# Designing a minibinder against a coelacanth L1 element protein

The target is the L1 transposable element RRM domain-containing protein from Latimeria chalumnae.

Target sequence: RDIKNIKKKKKKNLSTAEDRISTAEDQIQQLESGMWDLGKTLEAVLTKVDNLENRSCRNNIRIVGFPENVEEGNPISFLSKKIPELLGLESGMDLNIERAHRTLAPCPAPGQHPRAFVVRFLKFQTKELVLCAARSKGTIKWNESSIHFFPDLSHKLQARQQRFAGVRRRLHDKGI

Starting binder: SLRRRFRRLFRRFLRRLRRAESYEEAVEILQDFSDVYFISIFDALGDDPEDEKEFFRLRDEFVDEAIDEVVLWMASR

Every structure and binding outcome here comes from computation, not from experiment.

## Around target L153 and H148

What does V63A, in the binder's third helix, do?

Prediction: It is expected to reduce affinity. Binder V63 rests against target L153, and with alanine there is no reliable binding pose. The smaller side chain probably leaves this hydrophobic contact underfilled.

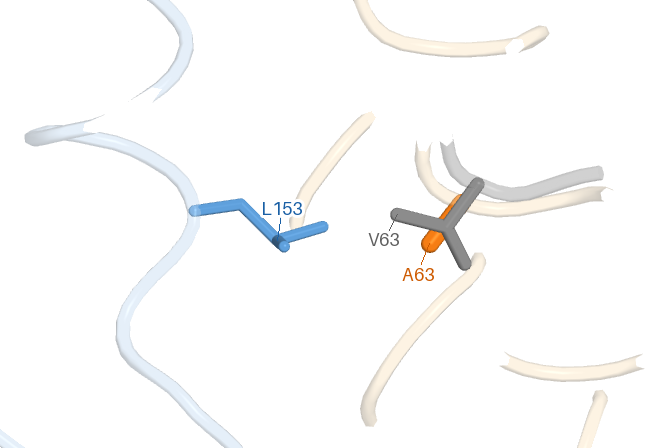
V63A beside target L153, with the old side chain gray, the new one orange and target residues blue. Only one of the repeated predictions is pictured each time, with dashes for its possible hydrogen bonds; some don't hold up in repeat predictions, and the text doesn't count them.

How does L30Y/F42P/D43G, in the second helix, fare?

Prediction: It underperforms badly in silico, and its placement becomes uncertain. In the parent, the best design so far, L30 meets target L153 and L157, F42 covers target G138 and H148, and D43 only grazes the target. Tyrosine adds bulk, while proline and glycine tend to weaken helices, but their effects cannot be separated here.

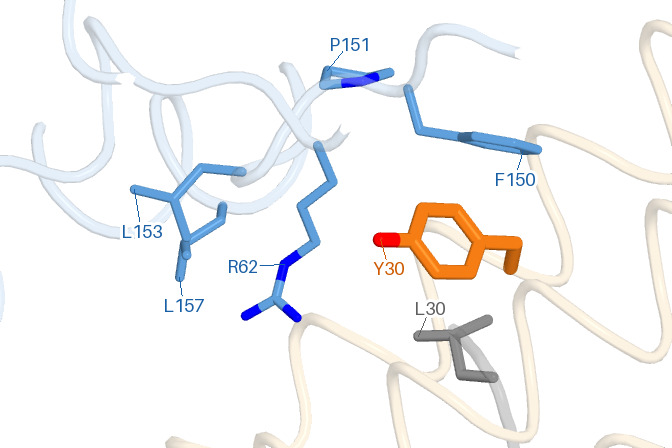
L30Y with target R62, F150, L153 and L157.

What follows from I39A, in the same helix?

Prediction: Affinity is expected to rise, and this variant becomes the parent. Isoleucine touches target H148, whereas alanine touches both H148 and F150. Binder F38 takes over from D35 and R59 against target F150, and binder D43 gains a hydrogen bond to target H148. A smaller side chain may let the helix settle better against the target's strands.

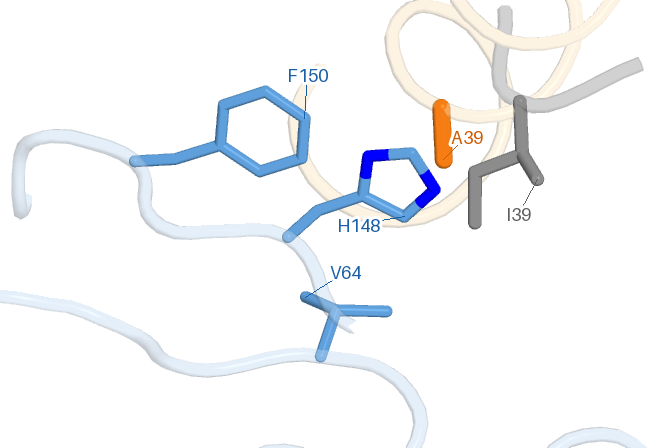
I39A with target V64, H148 and F150.

## The target's strands

Does D35E change anything?

Prediction: The variant underperforms in silico. Glutamate keeps the salt bridge to target R62 and the contact with V64, and also reaches F150. However, binder A39 loses target F150, and binder Q31 trades its hydrogen bond to target S154 for one to the L153 backbone. The longer acid may nudge its neighbors out of place.

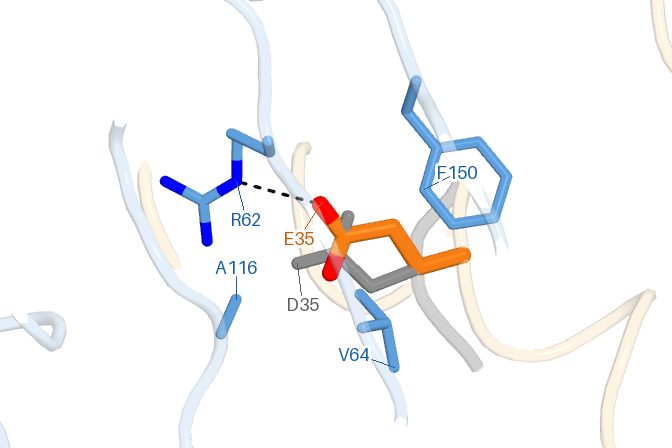
D35E with target R62, V64, A116 and F150.

And A39V?

Prediction: A large drop in affinity is expected. Valine still touches target H148 and F150, but binder F38 loses F150, and several contacts revert to those of the starting design. Like isoleucine, valine branches close to the backbone, which probably crowds this spot.

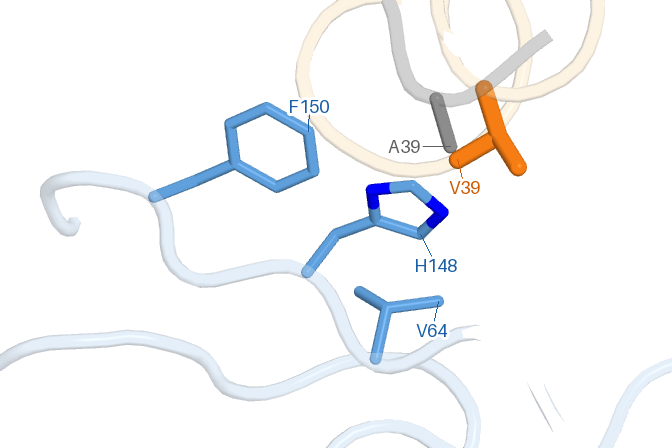
A39V with target V64, H148 and F150.

## The target helix from L153 to F164

What happens with V71D, in the third helix?

Prediction: It falls far below the parent in silico. Valine lies against target R160, Q161 and F164. Aspartate loses F164 and only skims the others, forming no salt bridge despite the nearby arginine. The site appears to need nonpolar surface more than a complementary charge.

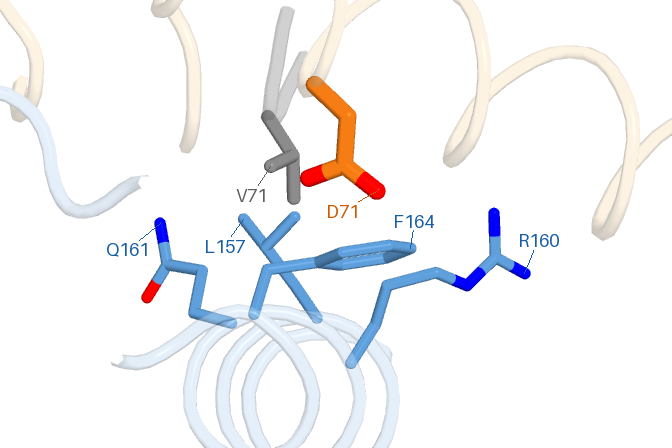
V71D with target L157, R160, Q161 and F164.

What is the effect of L30K?

Prediction: This replacement is expected to reduce affinity sharply. Leucine nestles against target L153 and L157, while the lysine variant has no dependable pose. Putting a charge against these leucines is probably costly.

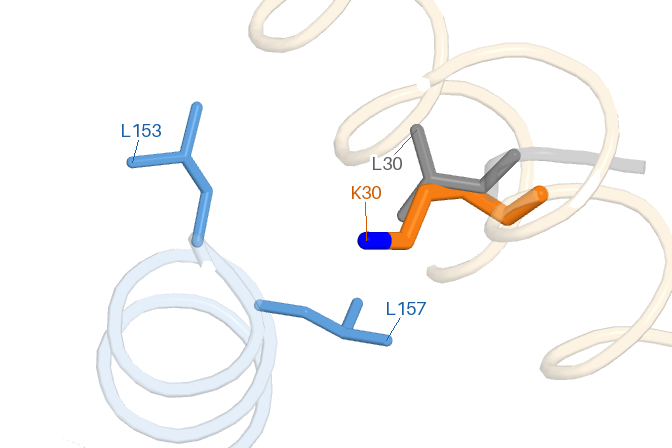
L30K with target L153 and L157.

## Along the binder's second helix

How does F42P fare on its own?

Prediction: The variant underperforms its parent in silico. Proline retains target H148 but loses G138, and binder D43 switches its hydrogen bond from target H148 to S146. Losing the broad aromatic ring and straining the helix could both contribute.

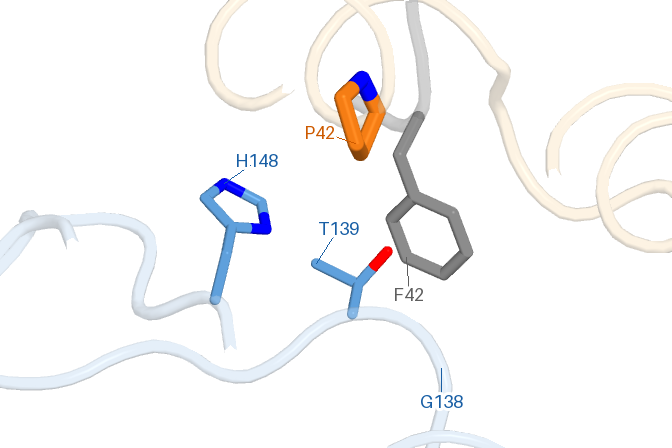
F42P with target G138, T139 and H148.

What about Q31N?

Prediction: Lower affinity is expected. Glutamine touches target R62 and L153 and hydrogen-bonds to D152 and S154. Asparagine keeps R62 and S154 and bonds to the L153 backbone, but gives up the D152 bond and the packing against L153. The shorter amide seems less able to span this site.

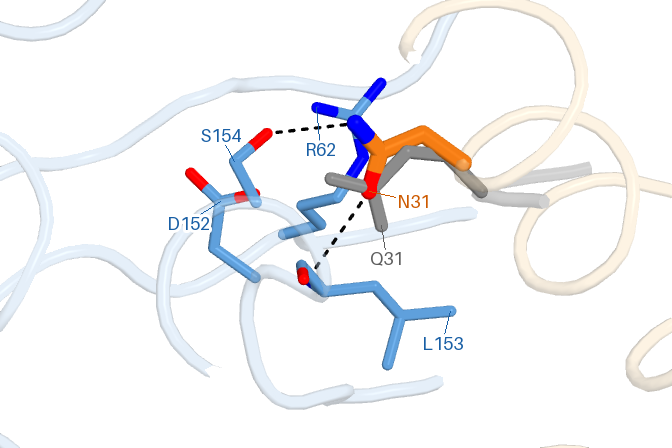
Q31N with target R62, D152, L153 and S154.

What comes of D35S/A39P/L72K?

Prediction: The combination underperforms in silico. Serine forfeits the salt bridge to target R62, although binder E28 forms one instead. Proline keeps alanine's contacts with target H148 and F150, and lysine abandons leucine's contact with target F164. Lost packing and helix strain are both plausible causes, and no replacement can be singled out.

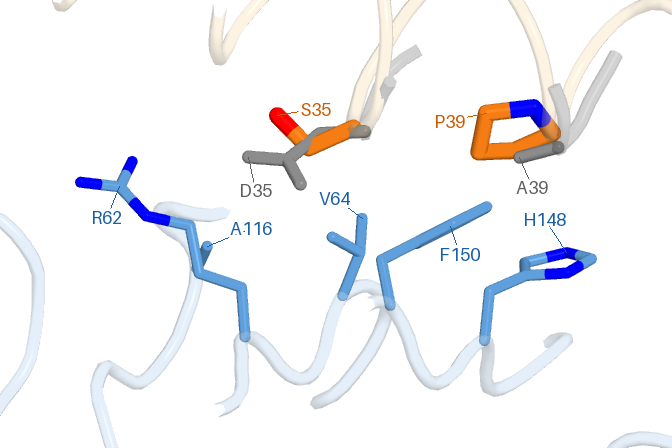
D35S/A39P with target R62, V64, H148 and F150.

## Around target R135, T139 and F150

What does R59D, in the third helix, bring?

Prediction: It is expected to weaken binding greatly. Binder R59 sits near the like charge of target R135, yet reversing that charge leaves no trustworthy pose. The contacts do not explain this. Aspartate may be too short and polar for a position that also borders target F150.

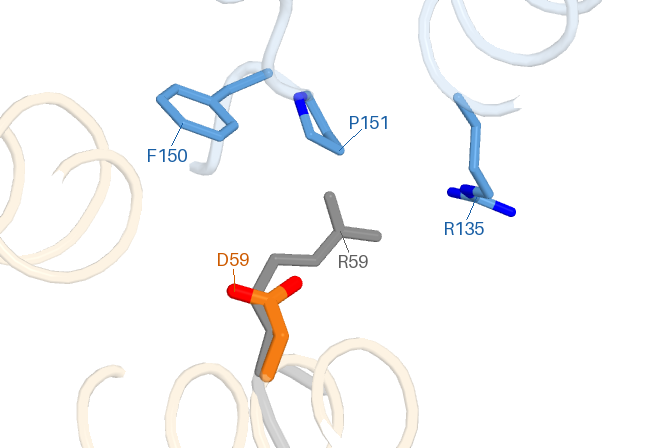
R59D, with the variant laid onto the earlier design's pose, near target R135, F150 and P151.

How does Q31M/S34A/A39Y compare with the parent?

Prediction: It underperforms by a wide margin in silico. Methionine stays against the target but cannot keep glutamine's hydrogen bonds to D152 and S154. Position 34 makes little contact either way. Tyrosine leaves target H148 and F150 for V64, H113 and P114. That fits a shortage of room at position 39, though the lost hydrogen bonds may matter too.

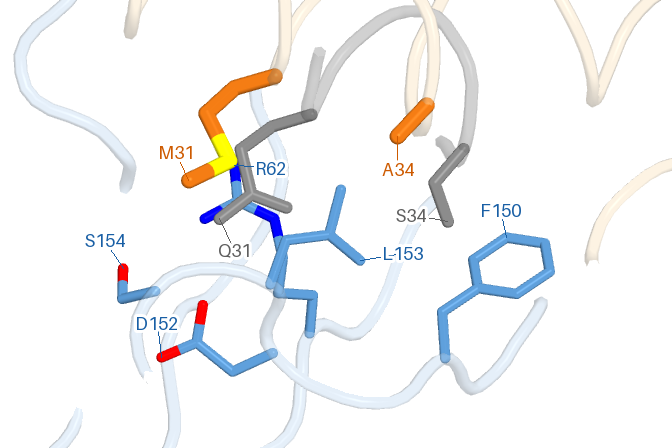
Q31M/S34A with target R62, F150, D152, L153 and S154.

What does E52Q, in the third helix, do?

Prediction: It is expected to enhance affinity, and it joins I39A in the parent. Glutamate only brushes target R135 and G138, whereas glutamine hydrogen-bonds to T139. Binder D47 also bonds to target T139, binder D43 bonds to target S146, and binder D60 forms a salt bridge with target R135. A neutral amide may let this acidic part of the binder draw closer to the target's loop.

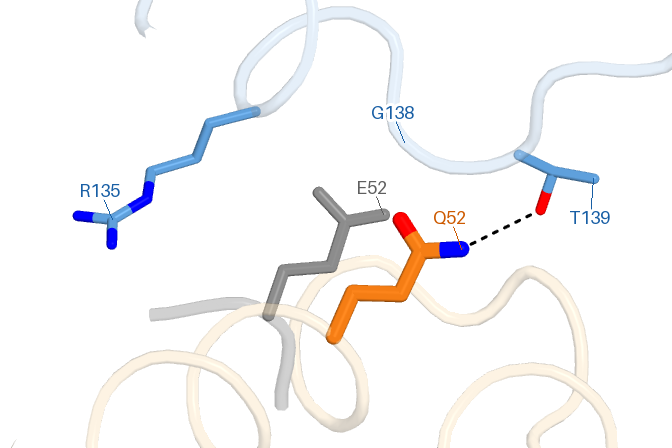
E52Q with target R135, G138 and T139.

And A39E?

Prediction: Modelled affinity falls steeply. Glutamate touches target H113 instead of H148 and F150, and binder D60 loses its salt bridge to target R135. A long, charged side chain probably cannot fit where alanine sits.

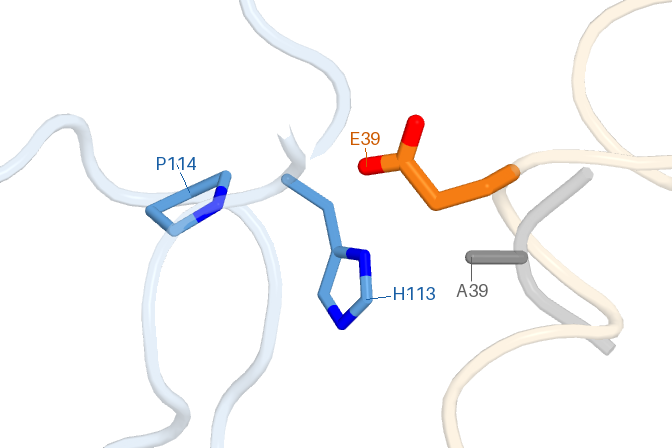
A39E, with the old binder laid onto the new pose, near target H113 and P114.

What results from F56Q/R59M/D64E, all in the third helix?

Prediction: The variant outperforms the parent in silico and is kept. Glutamine preserves phenylalanine's contact with target R135 and adds a hydrogen bond. Methionine removes the like charge near R135 and lies against target F150. Glutamate retains the salt bridges to target K156 and R160 and adds a backbone hydrogen bond involving R160. Each looks chemically suitable, but the gain belongs to the set.

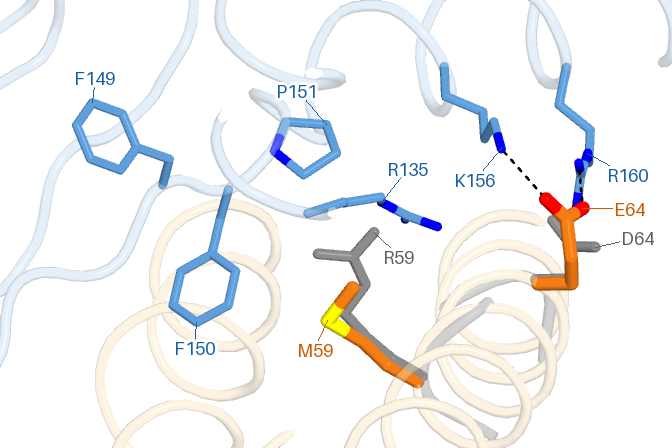
R59M/D64E with target R135, F150, K156 and R160.

## What the target asks of a binder

The best design carries I39A/E52Q/F56Q/R59M/D64E. It far outperforms the starting binder in silico, with a confidently modelled interface.

Its sequence: SLRRRFRRLFRRFLRRLRRAESYEEAVEILQDFSDVYFASIFDALGDDPEDQKEFQRLMDEFVEEAIDEVVLWMASR

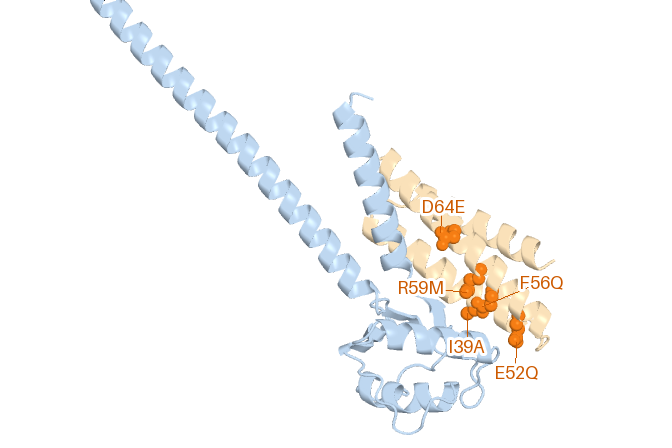
The whole complex, with the target pale blue, the binder pale orange and side chains that differ from the start as orange spheres.

The predictions favor nonpolar side chains along the target's L153 to F164 helix: binder L30 and V63 against target L153, and binder V71 against target R160 and F164. Binder I67, V70 and A75 extend this surface, though none is varied here. Against the target's strands, the preference is for a small alanine at binder position 39, flanked by F38 on target F150 and F42 on target H148.

Among polar positions, the predictions favor binder D35 paired with target R62, Q31 reaching target D152 and S154, and Q52 bonding to target T139. Binder Q56, M59 and E64 are supported as a group, while D60 and D68 supply salt bridges to target R135 and R160, respectively.

The same predictions argue against larger side chains at binder position 39, lysine at 30, aspartate at 59 or 71, proline at 42 and alanine at 63. Even a one-carbon change, shortening Q31 or lengthening D35, is expected to cost affinity.